The binder covered a largely nonpolar surface of TsaE, a tRNA threonylcarbamoyladenosine biosynthesis protein from an unclassified Parcubacteria organism. There, a phenylalanine-bearing loop lay beside short helices edged with charged residues.

Target: MVKHRIFKVIGARDMNRVAKWIMGYVHSGLRSRATVLALKGDLGTGKTTFVKALSNVCRAQSRAVSPSFVLLRTYKSADNTKIHHIDAWRISSRDMGYLGFDAIVQDPRAIVCVEWADRVKSVMPRRTIWMNFQHISINERKVTVKFFV

Starting nanobody: QVQLQESGGGLVQAGGSLRLSCTVSGRTLSLLIMGWFRQAAGKGREFVAAMIWRSGSTYHTDSVKGRFTISKDSAKNTMYLQMNSLKPEDTAVYYCAHEGLTSSSSGYTITANWGQGTQVTVSS

Predicted structure:
Amino acid sequence: MVKHRIFKVIGARDMNRVAKWIMGYVHSGLRSRATVLALKGDLGTGKTTFVKALSNVCRAQSRAVSPSFVLLRTYKSADNTKIHHIDAWRISSRDMGYLGFDAIVQDPRAIVCVEWADRVKSVMPRRTIWMNFQHISINERKVTVKFFV
Amino acid sequence: QVQLQESGGGLVQAGGSLRLSCTVSGRTLSLLIMGWFRQAAGKGREFVAAMIWRSGSTYHTDSVKGRFTISKDSAKNTMYLQMNSLKPEDTAVYYCAHEGLTSSSSGYTITANWGQGTQVTVSS
Repeated sequence: MVKHRIFKVIGARDMNRVAKWIMGYVHSGLRSRATVLALKGDLGTGKTTFVKALSNVCRAQSRAVSPSFVLLRTYKSADNTKIHHIDAWRISSRDMGYLGFDAIVQDPRAIVCVEWADRVKSVMPRRTIWMNFQHISINERKVTVKFFV
Repeated sequence: QVQLQESGGGLVQAGGSLRLSCTVSGRTLSLLIMGWFRQAAGKGREFVAAMIWRSGSTYHTDSVKGRFTISKDSAKNTMYLQMNSLKPEDTAVYYCAHEGLTSSSSGYTITANWGQGTQVTVSS
């Protein structure tokens, strides 16, 4: 069953509330696969702020545990959760596979954030959580989360 | 365990060329991406170029585009950086790095390693 959750986000720090909700969702169920988050929205709508908030909530190390090849960063939290941050702007669907995406999405301890996911929609898992970030005003954003129960 | 072995650094005059090599050895793994970084004296390590291993797709930082070419020999698990039209600003320690997959009983692990570096010095 597909559900939507809408967040009215006031200021950058309020993005922590969205990240905590995502982590509550991740922890509430037995997972056989990664939690995959597709981040959609124009520049400046809070996508990067959200990834930072998520890393903080997971107590991820401030440095990536992988080289920063521009396209892919991996962070590890104290509880062995891995956060993979992929910028798909310059990556083909074929190259997503060659970067190990298929194996990454099978890891139940992984959270995978994909920016520009529309460009690689064909390889995104069917149960991908789509997060739409919208600018409402100078201090306000709207984050719509489409998820499964 | 995985080891990276760089070679090919040295002293060269401006306008000259060098070719760096980086060989991956150790346990069987599926290489995902390999690339080059560099660190000039007193500066942070910066990205130079990378290749998605299986496809050969390449990416370069703007300052080396057109002058440096990244390539591979898959049979030897070796990556190359052909550096042409070298400038004094290219003087740095060059490091290779990789990300790969290591299988486990519970799925996979993404592994990453750095080489020890090779000095490139470009004199005017």

Numbering ran sequentially along each chain, without antibody conventions. Nothing was measured: every structure was predicted, and every effect rested on a computed assessment of the interface. Each step edited the incumbent, the best binder so far.

## Step 1

The edits were p.Ile52Tyr and p.Ser55Glu in CDR2 and p.Thr109Phe in CDR3. Ile52 had packed against target Asp95 and Leu99, Ser55 had hydrogen-bonded to that aspartate, and Thr109 had grazed target Lys82. The variant was expected to bind far less avidly than the incumbent. No reliable pose emerged, but a glutamate facing Asp95 plausibly introduced repulsion.

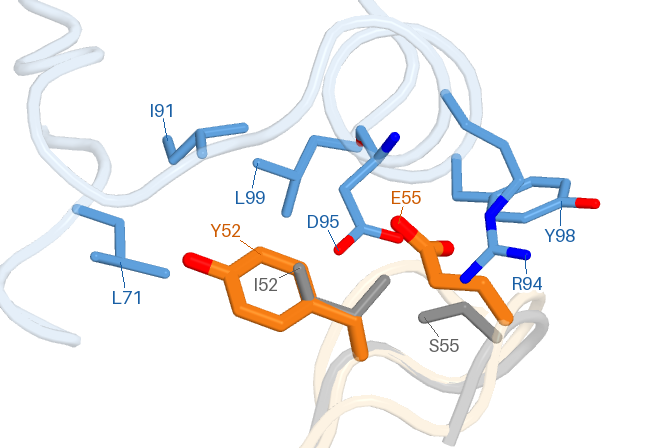
Edits p.Ile52Tyr and p.Ser55Glu laid onto the earlier pose near target Asp95, Tyr98 and Leu99, with old side chains gray, new ones orange and target residues blue. Throughout, dashed lines are the polar contacts of just the one model drawn; the discussion ignores those that don't recur across predictions.

## Step 2

This step combined p.Met34Ala (CDR1), p.Ser57Arg (CDR2) and p.Glu99Leu (CDR3). Met34 had brushed target Phe69, Ser57 had hydrogen-bonded to target Asp95, and Glu99 had rested on target Ser66. Together the edits boosted predicted binding, and the variant became the incumbent. Arg57 formed a salt bridge with Asp95, while Leu99 added contacts with target Phe69 and Leu72. Charge pairing and nonpolar packing could both have contributed.

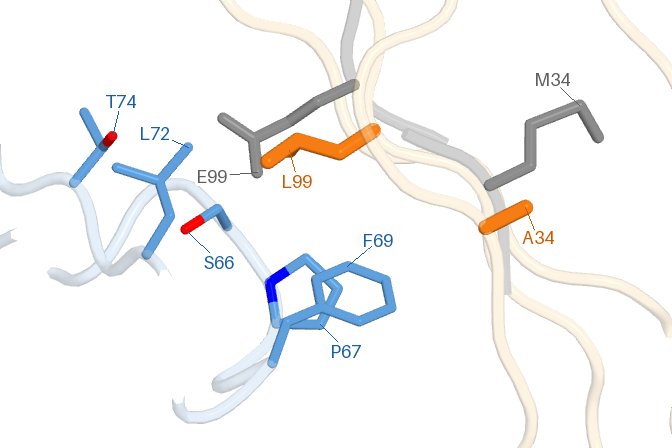
Edits p.Glu99Leu and p.Met34Ala near target Ser66, Phe69 and Leu72.

## Step 3

Next came p.Ser55Arg, with p.Ala97Val and p.Ser106Asp in CDR3. Ser55 had contacted target Asp95 and Tyr98, Ala97 had skimmed target Pro67 and Phe69, and Ser106 had lacked a steady partner. With these edits, the modelled binder held the target more loosely. Arg55 and Asp106 formed salt bridges with target Asp95 and Arg109, respectively, but Arg55 also approached target Arg94, whose like charge may have offset the gains.

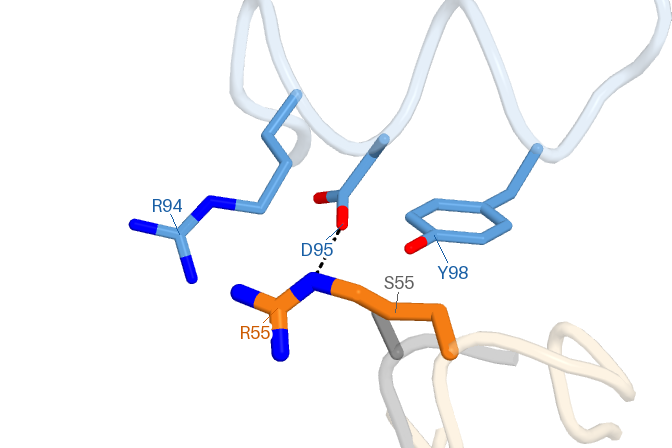
Edit p.Ser55Arg near target Arg94, Asp95 and Tyr98.

## Step 4

Edits p.Ala34Leu, p.Leu99Phe and p.Leu101Ile replaced binder residues that had, respectively, grazed target Phe69, packed against it, and brushed target Gly100. According to the structural model, binding decreased sharply. No dependable pose was found; enlarging two side chains beside Phe69 may have crowded it.

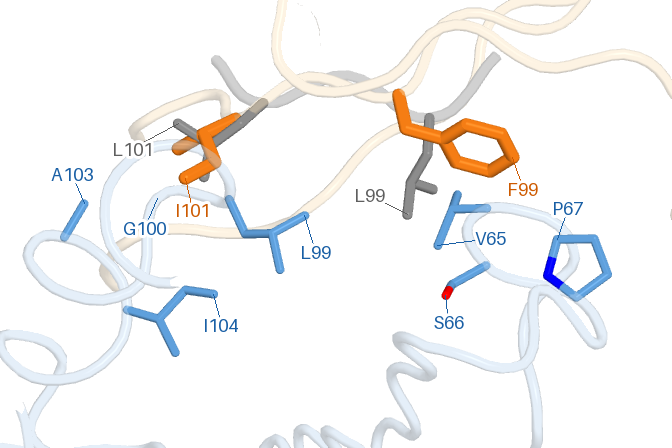
Edits p.Leu99Phe and p.Leu101Ile near target Ser66, Pro67, Gly100 and Ala103.

## Step 5

CDR2 received p.Ile52Val and p.Tyr59Lys. Ile52 had contacted target Leu71, Asp95 and Leu99; Tyr59 had packed on target Phe69 and Leu71 and hydrogen-bonded to the Phe69 backbone. Computationally, the variant bound much less favorably than the incumbent. Lys59 reached only target Val70, and neither new residue packed on Leu71, suggesting that covering this leucine mattered.

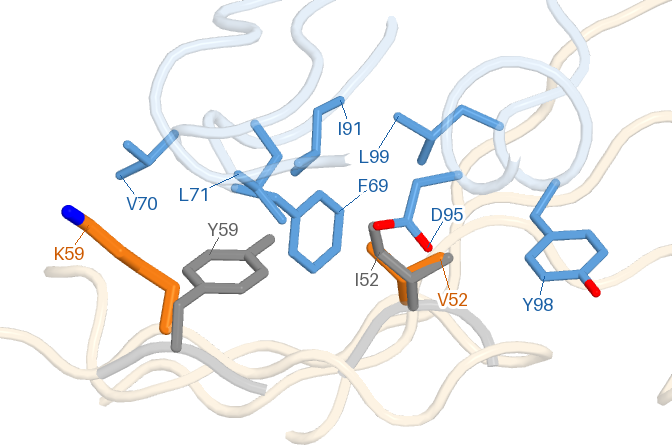
Edits p.Ile52Val and p.Tyr59Lys near target Phe69, Val70, Leu71 and Leu99.

## Step 6

Edits p.Leu32Tyr and p.Ile33Thr in CDR1 accompanied p.Arg54Trp in CDR2. Leu32 and Ile33 had shared target Leu99, Ile33 also meeting target Phe69 and Leu72, while Arg54 had lain against target Tyr98. The variant was predicted to be much the weaker binder. Its pose was unresolved, but polar threonine probably suited those nonpolar neighbors poorly.

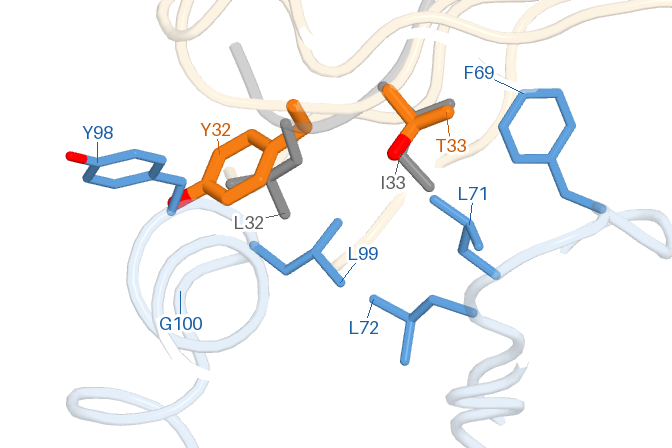
Edits p.Ile33Thr and p.Leu32Tyr near target Phe69, Leu72 and Leu99.

## Step 7

Here p.Ile33Leu and p.Ser55Arg joined p.Tyr108His in CDR3. Ile33 had adjoined target Phe69, Ser55 had bonded to target Asp95, and Tyr108 had spanned target Lys82, His84, Ile104 and Asp107. The variant was expected to bind less avidly. Leu33 retained its predecessor's contacts, but Arg55 again neared target Arg94, and His108 kept only a backbone hydrogen bond to Lys82 while shifting onto target Ala103. Repulsion or lost packing could explain the decline.

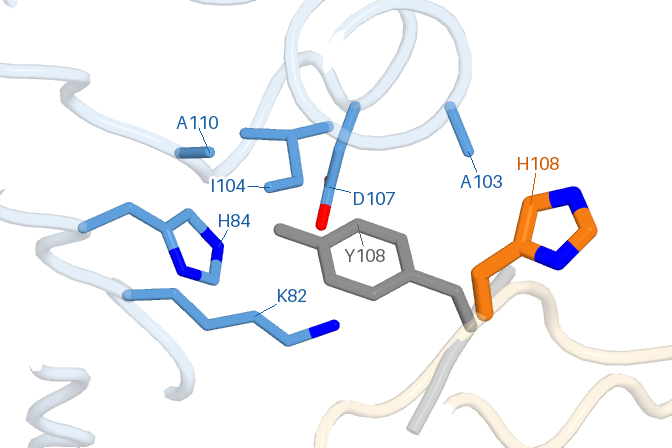
Edit p.Tyr108His near target Lys82, His84, Ala103 and Ile104.

## Step 8

The CDR2 edits were p.Ile52Leu, p.Arg54Lys and p.Tyr59Phe. Ile52 and Tyr59 had flanked target Leu71, and Arg54 had touched target Tyr98. The combination reduced computed binding. Leu52 and Lys54 preserved their contacts, but Phe59, lacking a hydroxyl, made no bond to the target Phe69 backbone, and binder Ser55 lost its bond to target Asp95. These polar losses were a possible cause.

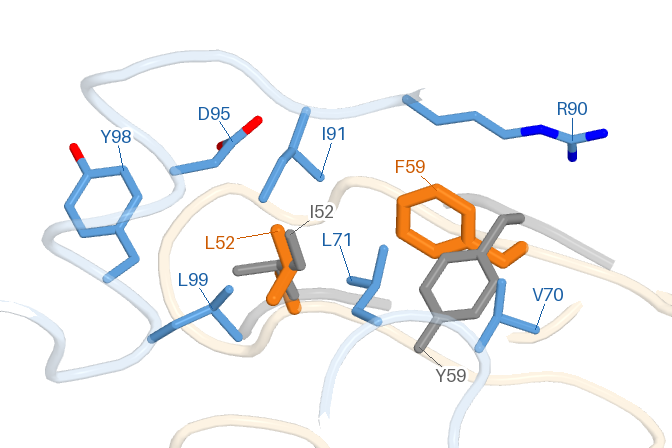
Edits p.Ile52Leu and p.Tyr59Phe near target Leu71, Arg90 and Asp95.

## Step 9

Edits p.Leu32Asn, p.Gly35Ser and p.Arg54Ser altered binder residues that had packed on target Leu99, skimmed target Phe69 and leaned on target Tyr98, respectively. The modelled binder then held the target far more loosely. No trustworthy pose remained; asparagine was presumably a poor partner for the target's leucine, and serine may have crowded Phe69.

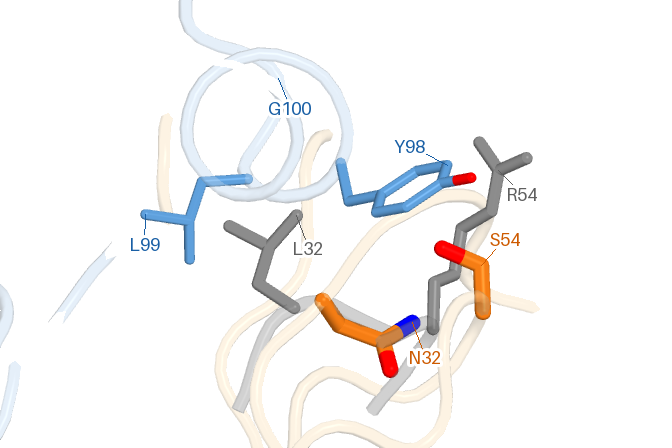
Edits p.Leu32Asn and p.Arg54Ser near target Tyr98, Leu99 and Gly100.

## Step 10

This step introduced p.Tyr59Asp, p.Ala97Glu and p.Leu101Phe. Tyr59 had covered target Phe69 and Leu71, Ala97 had grazed target Pro67 and Phe69, and Leu101 had brushed target Gly100. In the model, binding fell steeply. Asp59 gained a salt bridge with target Arg90, but binder framework residues Phe37 and Phe47 lost contacts along target Ser68 to Val70. One ion pair apparently could not replace that packing.

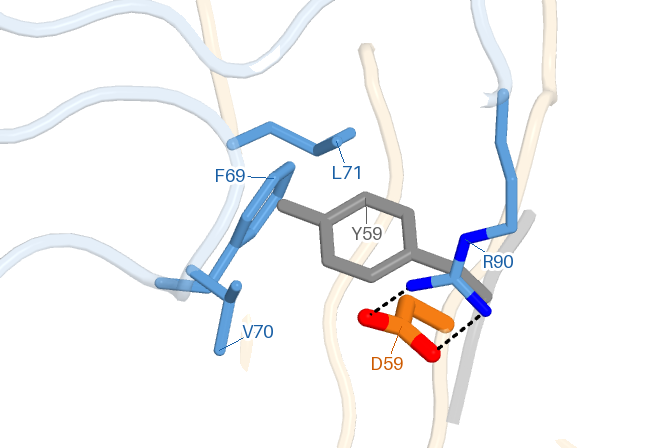
Edit p.Tyr59Asp near target Phe69, Leu71 and Arg90.

## Step 11

Edits p.Ile33Tyr and p.Ile110Val were paired. Ile33 had sat among target Phe69, Leu72 and Leu99, while Ile110, in CDR3, had lightly touched target Thr74 and His84. Computationally, the variant bound far less favorably. Tyr33 traded Leu72 for target Leu71, and binder Arg57 lost packing on target Ile91 and Asp95, perhaps because the bulky ring displaced CDR2.

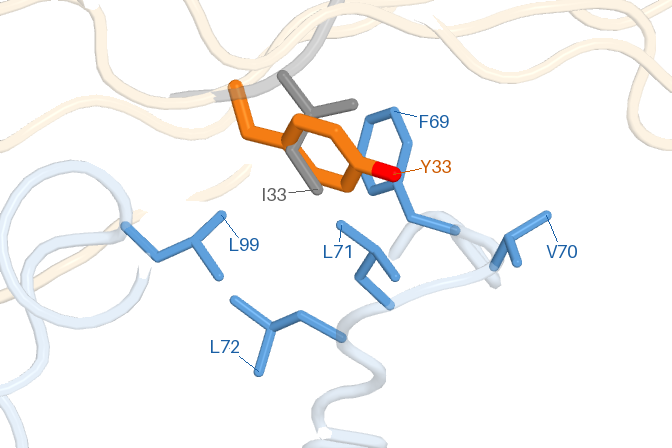
Edit p.Ile33Tyr near target Phe69, Leu71, Leu72 and Leu99.

## Step 12

The edits were p.Ser55Leu, p.Leu99Ile and p.Tyr108Gln. Ser55 had bonded to target Asp95, Leu99 had met target Ser66, Phe69 and Leu72, and Tyr108 had reached from target Lys82 to Asp107. The variant was predicted to be the weaker binder by a wide margin. Ile99 kept its contacts, so the likelier causes were Leu55, unable to hydrogen-bond through its side chain, and Gln108, which merely grazed target Ala103.

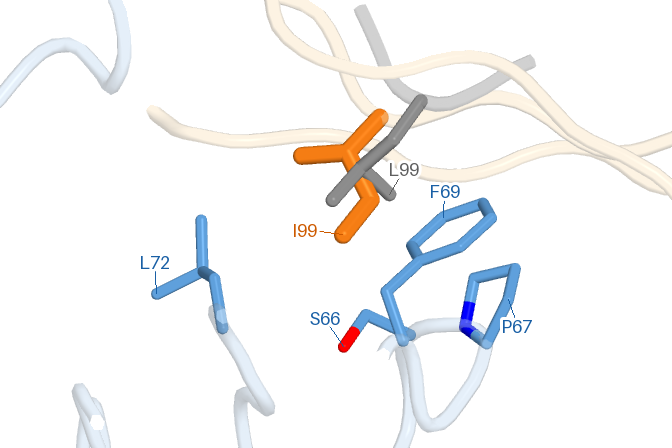
Edit p.Leu99Ile near target Ser66, Pro67, Phe69 and Leu72.

## Step 13

In CDR3, p.Leu99Glu restored the starting residue alongside p.Gly100Ala. Leu99 had packed on target Ser66, Phe69 and Leu72; Gly100 had made no lasting contact. The variant was expected to bind less avidly. Glu99 hydrogen-bonded to Ser66 but lost Leu72, and Ala100 found no partner. A charge beside Phe69 may have been costly, as may the loss of glycine's flexibility.

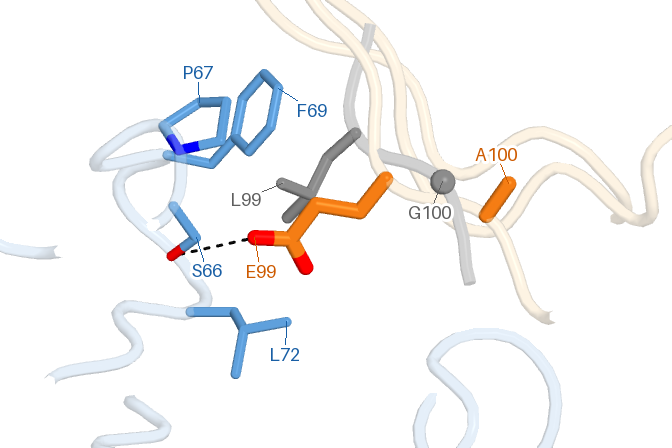
Edits p.Leu99Glu and p.Gly100Ala near target Ser66, Phe69 and Leu72.

## Step 14

CDR3 received p.Thr109Asp and p.Ala112Gly. Thr109 had lacked a steady contact, and Ala112 had rested on target Pro67. The pair boosted predicted binding and was carried forward. Asp109 settled against the positively charged target Lys82, Gly112 only skimmed target Val65 to Pro67, and binder Ile110 gained target Leu72. Complementary charge and a reseated loop were plausible reasons.

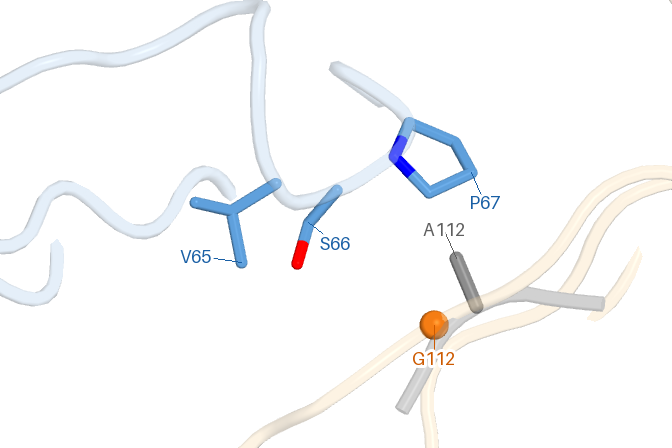
Edit p.Ala112Gly near target Val65, Ser66 and Pro67.

## Step 15

Edit p.Ala34Leu returned, now with p.Leu99Asn. Ala34 had brushed target Phe69, and Leu99 had packed on it and on target Leu72. The modelled binder held the target about as before, so the incumbent stayed. Asn99 retained Phe69, while binder Ile33 picked up Leu72, perhaps compensating. Leucine therefore seemed dispensable at binder position 99 and tolerable at 34, at least in this combination.

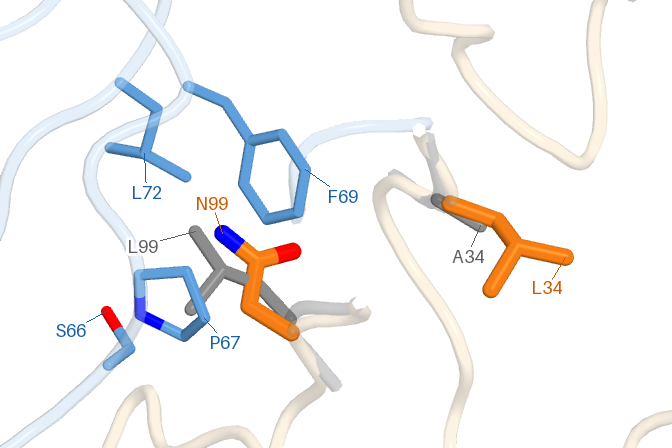
Edits p.Leu99Asn and p.Ala34Leu near target Phe69 and Leu72.

## Step 16

Edits p.Leu29Asp and p.Leu31Ile in CDR1 accompanied p.Arg54Gly. Neither leucine had steadily touched the target, whereas Arg54 had packed on target Tyr98. According to the model, binding increased, and the variant became the incumbent. Gly54 barely reached Tyr98, and the CDR1 replacements found no partners. Elsewhere, binder Ser104 hydrogen-bonded to target Lys82 and binder Ser106 met target Arg109. The edited residues' own contacts did not explain the gain.

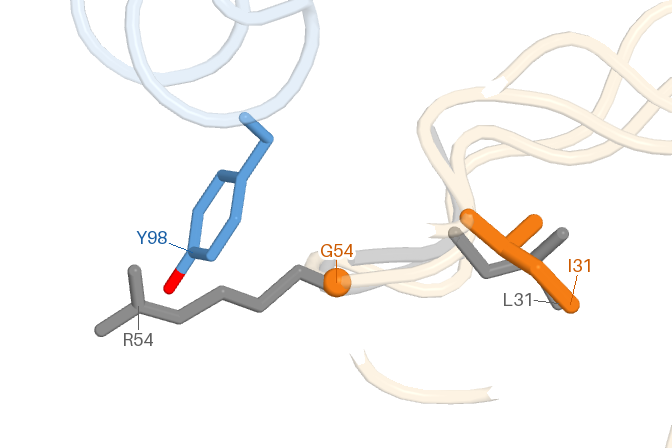
Edits p.Arg54Gly and p.Leu31Ile, with target Tyr98.

## The resulting design

The best design carried the edits of steps 2, 14 and 16. It had a confidently modelled interface and was predicted to bind far better than the starting nanobody.

Final nanobody: QVQLQESGGGLVQAGGSLRLSCTVSGRTDSILIAGWFRQAAGKGREFVAAMIWGSGRTYHTDSVKGRFTISKDSAKNTMYLQMNSLKPEDTAVYYCAHLGLTSSSSGYDITGNWGQGTQVTVSS

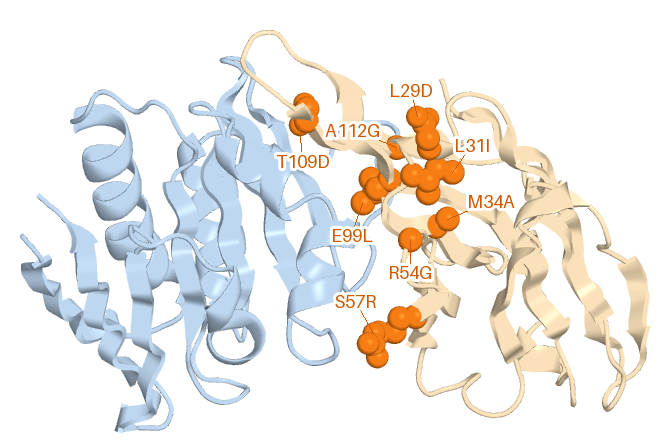
The final complex, with the target pale blue, the binder pale orange and side chains differing from the start as orange spheres.

## What the predictions favored

Because edits came in groups, preferences for individual residues remained inferences. The predictions favored nonpolar cover for target Pro67, Phe69, Leu71, Leu72 and Leu99, supplied by binder Leu32, Ile33, Phe37, Phe47, Ile52, Leu99 and Trp114. Binder position 99 accommodated leucine or neutral asparagine. Tyr59 offered both a ring against target Leu71 and hydrogen bonding to the target backbone.

Around this core, target Asp95 was best served by a small hydrogen-bond donor at binder position 55 and arginine at 57. An acid suited binder position 109, which finally packed on target Lys82 and formed a salt bridge with target Arg63. Binder Tyr108 appeared worth keeping, although its contacts shifted, and glycine was acceptable at 54 and 112.

The predictions argued against polar or aromatic replacements at binder positions 32 and 33, arginine at 55 beside target Arg94, charges at 59 or 99, and salt bridges bought at the expense of nonpolar packing.